Target, a tetratricopeptide repeat protein from Actinomycetes: MQEYERAVLFYEARDYAGAARILRPLVDAEPRKLGTRLLLARAYYHSAQLGRAEAELRAVLEQDPAEAYAHLVLGRTLERQNRPVEAIRHLRLAEAMTGGGARE

Starting binder, a nanobody (VHH): QVQLVESGGGLVQPGGSLRLSCAASGFLLRYAYNSWVRQAPGEGFEWVSSINMDSDTYDGDSAKGRFTTSRDDAKNTLYLQMSNLQPEDTGVYYCATKPFPLLGPVIKSWGQGTQVTVSS

A model of the two together, with the target as the first chain:
């Protein structure tokens, strides 16, 4: 079983910290794979590792500033960190980029 | 609502080729882990292949060297290109997806399947 597939199983089982532990080395080995990095950020978000989630999402946006889902997740991460002024910029960008369709 | 519709199955001779499609609606395949699975008559489900958000593919033993999974994000459609088909490839082929919503539970969704029959 590939390590990526194992991380998906942990995430599905809601073991988000476990998924993040599997994903971290995968992201480190291939840092330009934005999909894997985005999954890692979501695992950090759901396991309340909000500073780590923010760092990964900003790394996604450095490579692809138009990634609507990264703006959405970053906005939600910033809300949980009690940073609503900054959060709303990202949430509005996500909405504008998708016409409201990126609501996950 | 999440919906998956498979198509492209049919009757082919051994050695033939088919391209299966899975059109998704209600979510974006780009942000999900997507798989092809199949079921032969009287058997359990067999994992065929998967594709992640980065378009990396993960193939089961039956798929290696013969089947290629791909995704068209603009059409929100998953494909399975099958070649050199043999009678043991006969079965119903399903696309199965695991969207990862930010605030909700993981949604597991399966299509209705498309029949592939390989016989002379």
């Amino acid at each position: 079983m590939q390590e990526y597939e194992r991380a998906v199983l942990f995430y599905e089982a809601r073991d988000y910290a476990g998924a993040a532990r599997i994903l971290r080395p995968l992201v480190d080995a291939e840092p330009r794979k934005l999909g894997t990095r985005l999954l890692l950020a979501r695992a950090y978000y759901h396991s309340a590792q909000l500073g780590r989630a923010e760092a990964e999402l900003r790394a996604v946006l450095e490579q692809d500033p138009a990634e609507a889902y990264a703006h959405l997740v970053l906005g939600r991460t910033l809300e949980r960190q009690n940073r609503p002024v900054e959060a709303i910029r990202h949430l509005r960008l996500a909405e504008a980029m998708t016409g409201g369709g990126a609501r996950e | 609502q999440v919906q998956l519709v498979e198509s492209g199955g049919g009757l082919v001779q051994p050695g033939g080729s088919l391209r299966l499609s899975c059109a998704a609606s209600g979510f974006l395949l780009r942000y999900a882990y997507n798989s092809w699975v199949r079921q032969a008559p009287g058997e359990g489900f067999e994992w065929v292949s998967s594709i992640n958000m980065d378009s990396d593919t993960y193939d089961g033993d039956s798929a290696k060297g013969r089947f290629t999974t791909s995704r068209d994000d603009a059409k929100n459609t998953l494909y399975l290109q099958m070649s050199n088909l043999q009678p043991e490839d006969t079965g119903v082929y399903y696309c199965a997806t695991k969207p990862f919503p930010l605030l909700g539970p993981v949604i597991k969704s399966w299509g209705q399947g498309t029949q592939v029959t390989v016989s002379s």

The site was mostly helical. The nanobody's CDR1 reached target E67 and Y69, and its CDR2 lay against target Y4 and the stretch from K33 to T36. CDR3 ran from target Y11 and E12, past R42 and Y45, to the terminal E104. Numbering is sequential along each chain, not by an antibody scheme.

All structures and outcomes here were computed, with no affinity measurements behind them. Each variant was made from, and compared with, the best design so far, called the reference.

## Variant 1: positions 54 and 58

With D to T at position 54 and Y to F at position 58, the nanobody was predicted to associate far less readily than the reference. No reliable pose emerged. Binder D54 had hydrogen-bonded to the target backbone from L34 to T36 and to the T36 side chain, while binder Y58 had lain against target Q2, Y4 and E5. Threonine may be a poor substitute for a carboxylate facing backbone amides, but neither mutation was isolated.

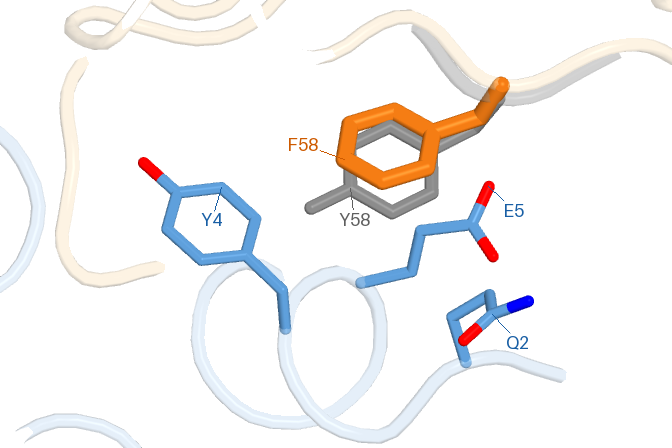
Y to F at position 58, laid onto the earlier pose near target Q2, Y4 and E5, with the old side chain gray, the new one orange and target residues blue. In every panel, a dashed line is a polar contact in that particular model; the text follows the consensus of the predictions, so the two can differ.

## Variant 2: position 101

In the presence of D in place of P at position 101, predicted binding appeared diminished. The proline had rested on target E104, whereas the aspartate only grazed target R42 and H46. Neighboring binder F100 gained target Y69 but lost V8, Y11 and its backbone hydrogen bond to R42. An acid near target E104 may have unsettled the loop.

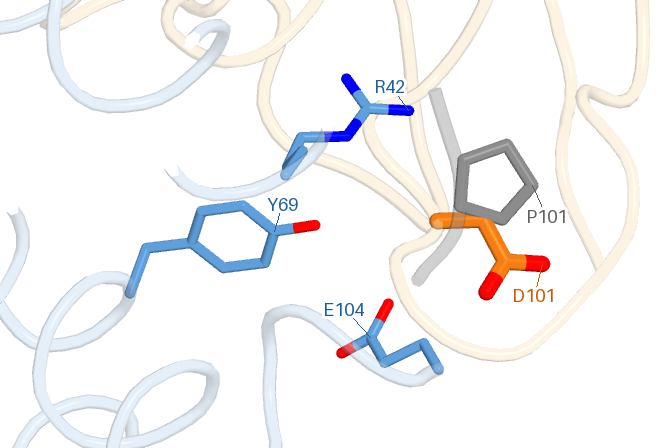
P to D at position 101, with target R42, Y69 and E104.

## Variant 3: position 31

With Y to D at position 31, affinity was estimated to be far lower than that of the reference. The tyrosine had packed against target L38, E67 and Y69 and hydrogen-bonded to E67. The variant could not be placed with confidence, plausibly because aspartate removed the ring and brought negative charge toward that glutamate.

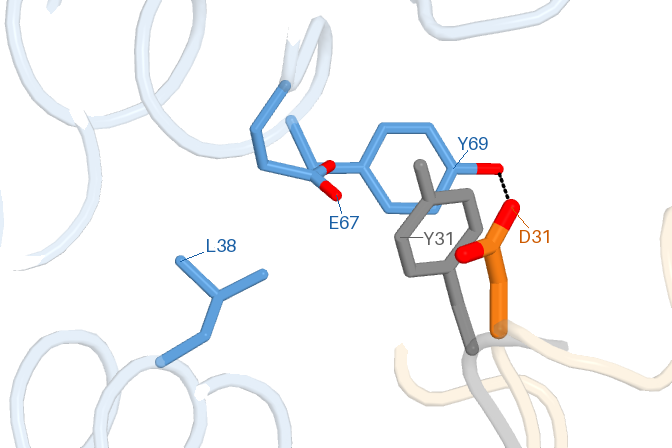
Y to D at position 31, with target L38, E67 and Y69.

## Variant 4: position 102

Changing L to R at position 102 was expected to weaken the complex. The leucine had nestled among target Y45, V73, R76 and E104, with a backbone hydrogen bond to H46. Arginine kept only E104 and added L72. A long cation probably suited this partly nonpolar patch poorly, especially beside target R76.

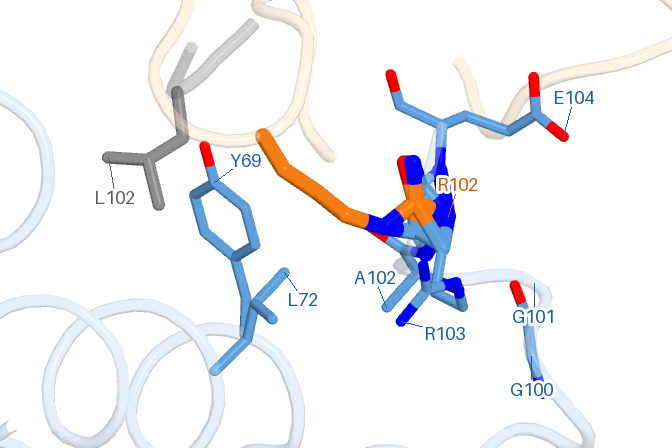
L to R at position 102, with target Y69, L72 and G100 through E104.

## Variant 5: positions 106 and 108

The modeled complex suggested that V to R at position 106, with K to S at position 108, left binding about the same. The valine's packing against target Y11 and E12 gave way to an arginine near the like charge of target R14, and the lysine's salt bridge to target E12 disappeared. The contacts did not explain why these losses cost so little. The reference was retained.

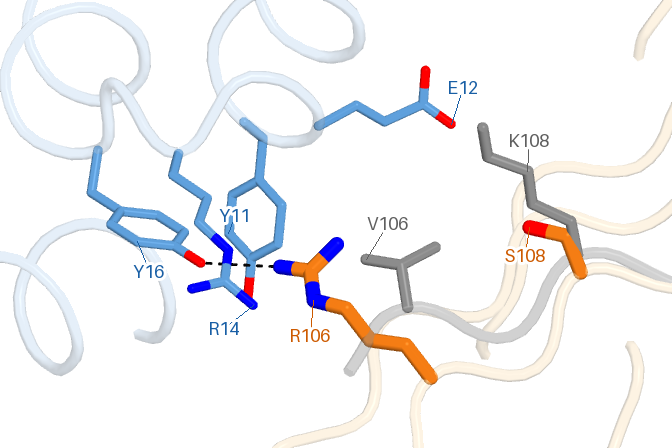
V to R at position 106 and K to S at position 108, with the old binder laid onto the new pose near target Y11, E12, R14 and Y16.

## Variant 6: positions 103 and 106

With L to R at position 103 and V to P at position 106, the nanobody was predicted to associate more readily than the reference. Position 103 exchanged packing on target Y45 for a salt bridge with target E104, despite lying near target R76. The proline kept the valine's contact with target E12, though not Y11. The new charge pair or a stiffer loop could have helped, and both mutations were carried forward.

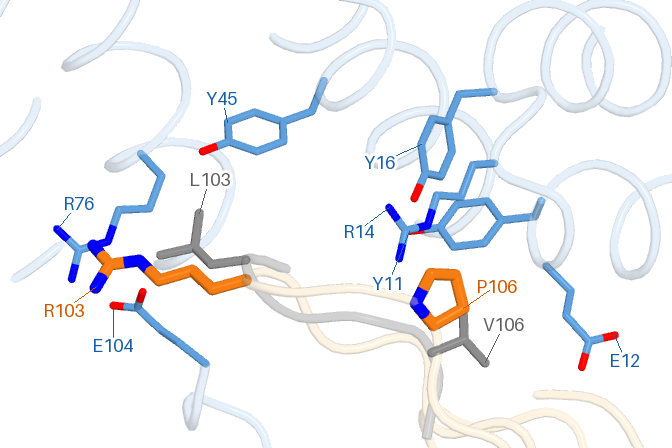
L to R at position 103 and V to P at position 106, with target Y11, E12, Y45, R76 and E104.

## Variant 7: position 102

In the presence of V in place of L at position 102, modeled binding appeared diminished. Valine kept target Y45, R76 and the backbone hydrogen bond to H46. It lost V73 but added Y69, L72 and E104, including a backbone hydrogen bond to the last. These contacts offered no clear reason for the decline.

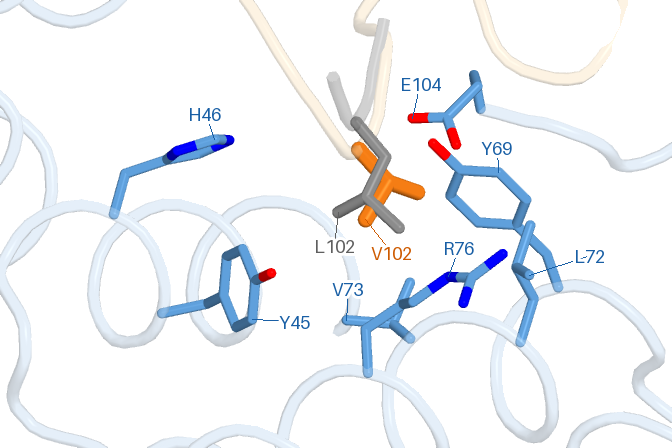
L to V at position 102, with target Y45, H46, V73, R76 and E104.

## Variant 8: positions 54 and 58

With D to F at position 54 and Y to W at position 58, estimated affinity fell far below that of the reference. The model found no convincing arrangement. Phenylalanine could not reproduce the aspartate's hydrogen bonds to target L34, G35 and T36, and tryptophan added bulk where tyrosine had met target Y4. Either could have been responsible.

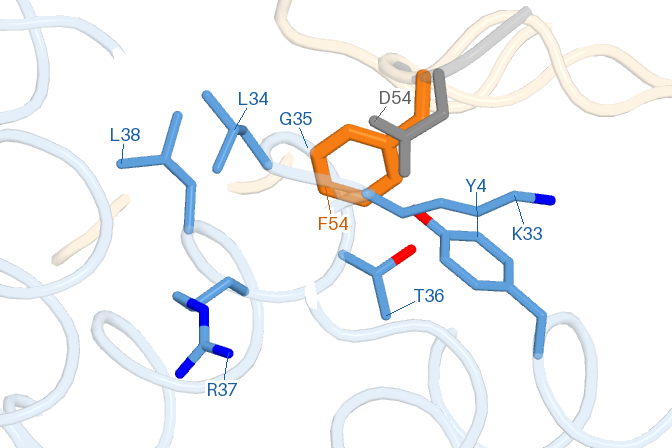
D to F at position 54, laid onto the earlier pose near target K33, L34, G35 and T36.

## Variant 9: positions 31 and 33

Changing Y to E at position 31 and Y to T at position 33 was expected to weaken the complex greatly. The binding geometry became uncertain. Binder Y31 had engaged target E67 and Y69, and binder Y33 had covered target Y4 and V8. As in variant 3, an acid near target E67 was a plausible culprit, though losing the second ring may also have mattered.

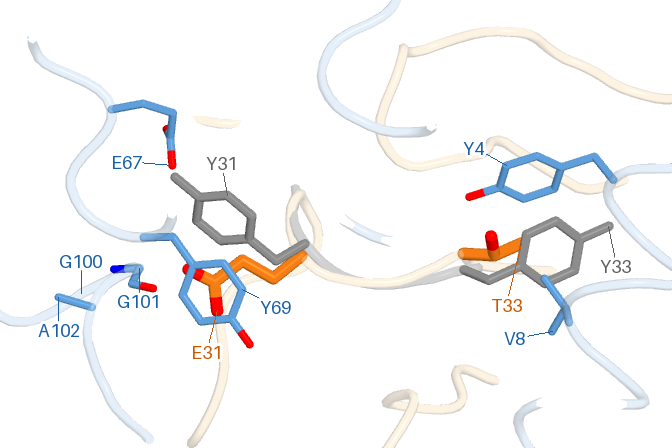
Y to E at position 31 and Y to T at position 33, laid onto the earlier pose near target Y4, V8, E67 and Y69.

## Variant 10: position 103

The modeled complex suggested that R to S at position 103 loosened binding. Serine merely brushed target H46 and E104, giving up the arginine's packing and salt bridge with E104. Arginine's reach and charge apparently outweighed any repulsion from target R76.

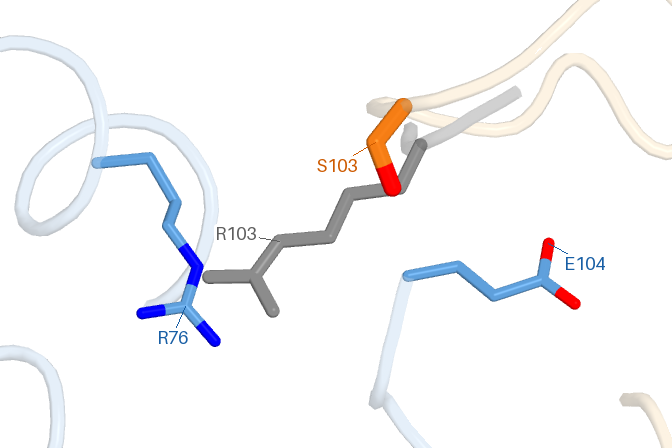
R to S at position 103, with target R76 and E104.

## Variant 11: position 58

With Y to K at position 58, the nanobody was predicted to associate less readily than the reference. The tyrosine had packed against target Y4. Lysine lay instead against target M1 and E5, without forming a salt bridge. The flexible chain seemed a poor replacement for contact between aromatic rings.

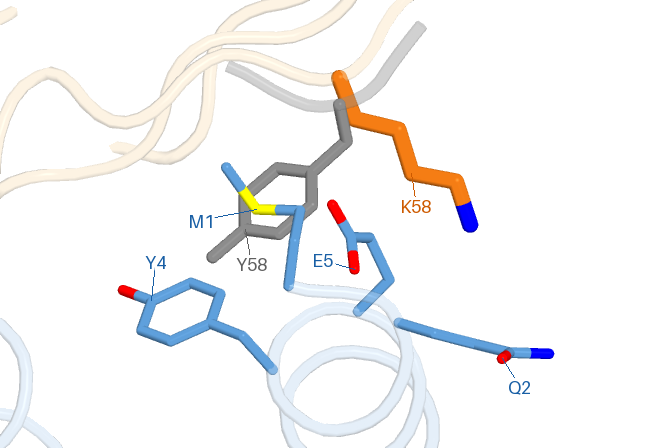
Y to K at position 58, with target M1, Q2, Y4 and E5.

## Variant 12: positions 58 and 106

In the presence of Y to Q at position 58 and P to R at position 106, predicted binding appeared diminished. Position 58 left target Y4 for M1 and Q2, hydrogen-bonding to the Q2 backbone. Where proline had packed on target E12, arginine formed a salt bridge and bonded to the target Y11 backbone, but sat close to target R14. Binder K98 meanwhile lost its own bridge to E12, so the new one may have been only an exchange. The cost could not be assigned to either mutation.

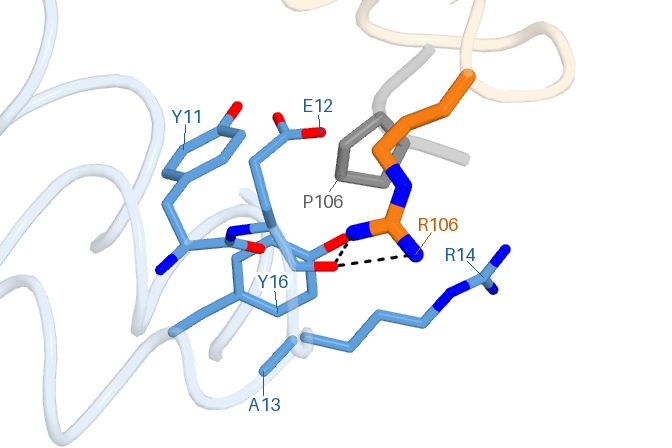
P to R at position 106, with target Y11, E12, R14 and Y16.

## Variant 13: positions 58 and 106

With Y to E at position 58 and P to N at position 106, affinity was estimated to be much lower than that of the reference. No trustworthy pose was obtained. Glutamate replaced the ring on target Y4 with a negative charge near target E5, while asparagine removed the rigid proline beside target E12. Both could have contributed.

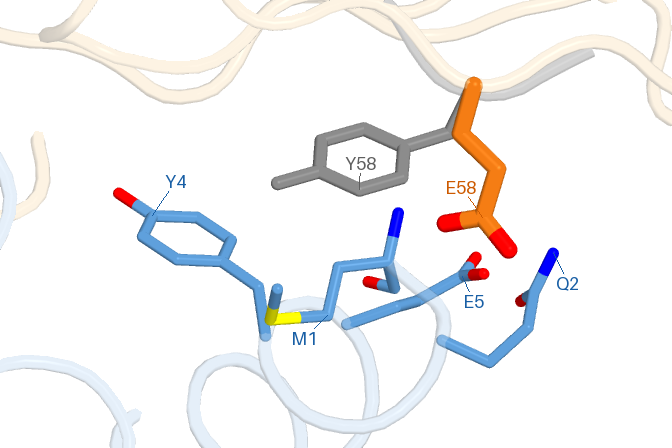
Y to E at position 58, laid onto the earlier pose near target M1, Q2, Y4 and E5.

## Variant 14: position 100

Changing F to Y at position 100 was expected to weaken the complex. Phenylalanine had packed among target V8, Y11, L39 and R42. Tyrosine kept Y11 and the backbone bond to R42 and hydrogen-bonded to target E12, but lost the other packing. Binder P106 also left E12. Satisfying the hydroxyl apparently drew the ring out of a nonpolar seat.

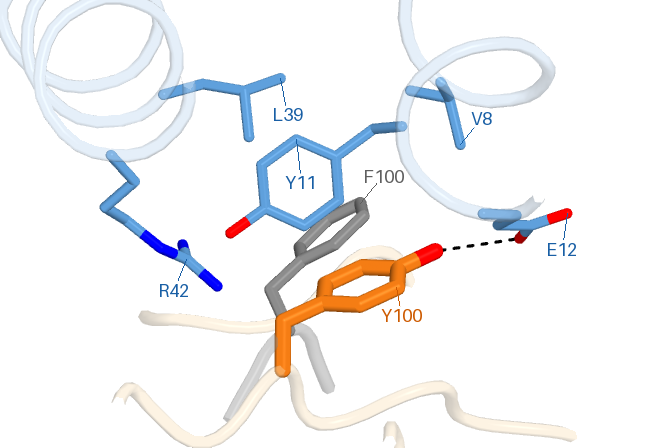
F to Y at position 100, with target V8, Y11, E12, L39 and R42.

## Variant 15: position 101

The modeled complex suggested that P to F at position 101 tightened binding. Proline had made only glancing contact with target R42, H46 and E104, whereas phenylalanine packed against the target's own R103 and E104. Binder Y31 also gained a backbone hydrogen bond to target R42, although binder P106 lost target E12. A large, uncharged ring probably covered the target's tail as neither proline nor aspartate could. This variant became the reference.

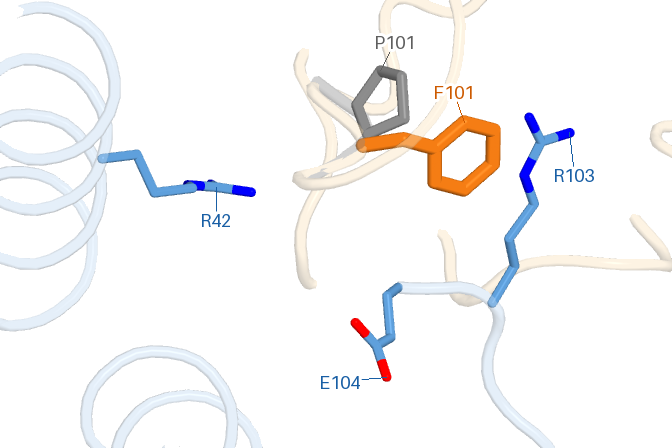
P to F at position 101, with target R42, R103 and E104.

## Variant 16: position 98

With K to L at position 98, the nanobody was predicted to associate more readily than the reference. Leucine still packed against target E12 but gave up the lysine's salt bridge. Binder P105 now met target R14, and binder P106 met target Y11 and E12, while binder F100 lost target V8 and binder Y31 lost its bond to target R42. A compact, neutral side chain may have let this end of CDR3 settle closer. The mutation was kept.

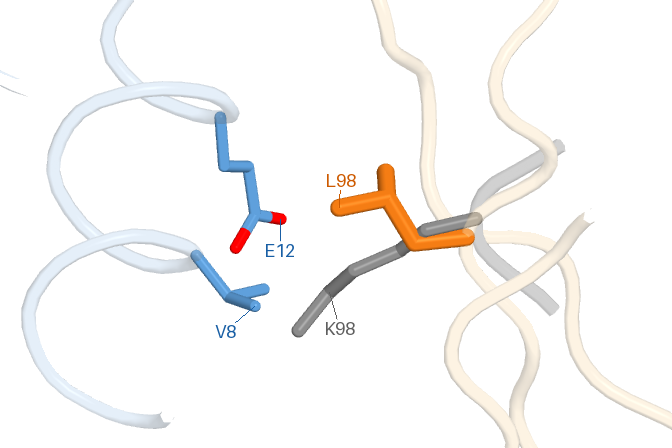
K to L at position 98, with target V8 and E12.

## Variant 17: position 98

In the presence of R in place of L at position 98, modeled binding appeared greatly diminished. Arginine kept the packing on target E12 and added salt bridges to target E5 and E12, and binder Y33 also engaged E5. However, binder M53 lost target L39, binder Y58 lost target E5, and binder P105 lost target R14. As with lysine, charge pairing here seemed to come at the expense of packing elsewhere.

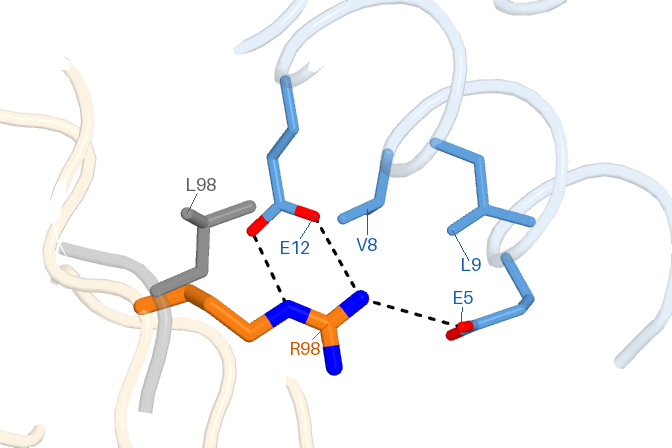
L to R at position 98, with target E5, V8, L9 and E12.

## Variant 18: position 102

With L to V at position 102, now alongside binder L98 and F101, affinity was estimated to be close to that of the reference. Valine traded packing on target V73 for E104, keeping Y45, R76 and the backbone hydrogen bond with E104. The contrast with variant 7 suggested that this mutation's cost depended on the surrounding loop. Leucine was retained.

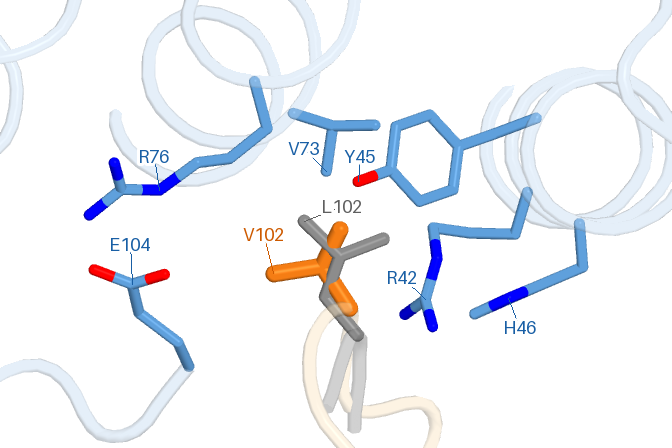
L to V at position 102, with target Y45, V73, R76 and E104.

## Variant 19: position 106

Changing P to Y at position 106 was expected to weaken the complex substantially. Proline had fitted against target Y11, E12 and R14, and tyrosine kept only Y11. Binder P105 lost target R14, and the backbone hydrogen bond to target R42 shifted from binder F100 to binder Y31. The bulky ring, or the loss of proline's constraint, probably displaced the loop.

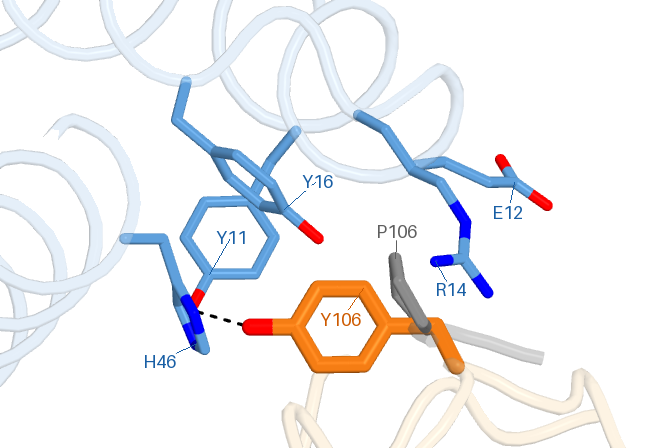
P to Y at position 106, with target Y11, E12, R14 and Y16.

## The final design

Variant 16 was the best overall, with a confidently modeled interface and predicted binding far better than at the start. It carried K to L at position 98, P to F at position 101, L to R at position 103 and V to P at position 106.

Final sequence: QVQLVESGGGLVQPGGSLRLSCAASGFLLRYAYNSWVRQAPGEGFEWVSSINMDSDTYDGDSAKGRFTTSRDDAKNTLYLQMSNLQPEDTGVYYCATLPFFLRGPPIKSWGQGTQVTVSS

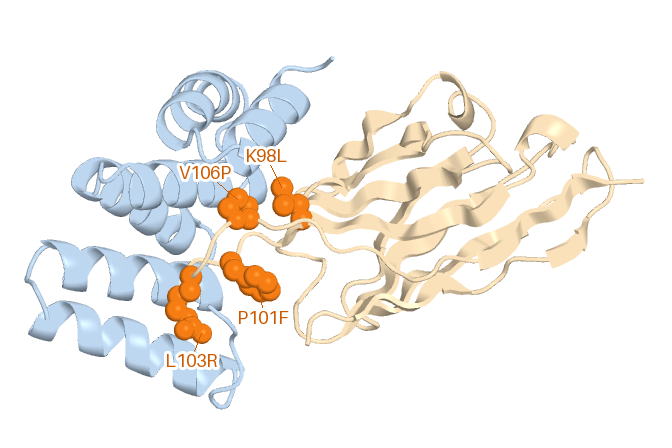
The whole final complex, with the target pale blue, the binder pale orange and the side chains that differ from the start as orange spheres.

## What the target wanted

In CDR1 and CDR2, the predictions favored keeping binder Y31 against target E67 and Y69, and binder Y58 against target Y4. They also supported binder Y33 over target Y4 and V8, and binder D54 bonded to target L34 through T36, though these two were only mutated alongside other positions.

In CDR3, they favored mostly nonpolar side chains: leucine at 98 against target E12, phenylalanine at 100 on target Y11 and L39, phenylalanine at 101 on the target's tail, and leucine at 102 among target Y45, V73 and R76. Proline at 106 fitted against target Y11, E12 and R14. Arginine was preferred to serine at 103, although in the final model it held target E104 only through the backbone.

The predictions disfavored acids at binder positions 31 and 101, long cations at 58, 98 and 102, and tyrosine at 100 or 106. Despite the site's many glutamates, an extra salt bridge or hydrogen bond was generally a poor trade when it disturbed the surrounding packing.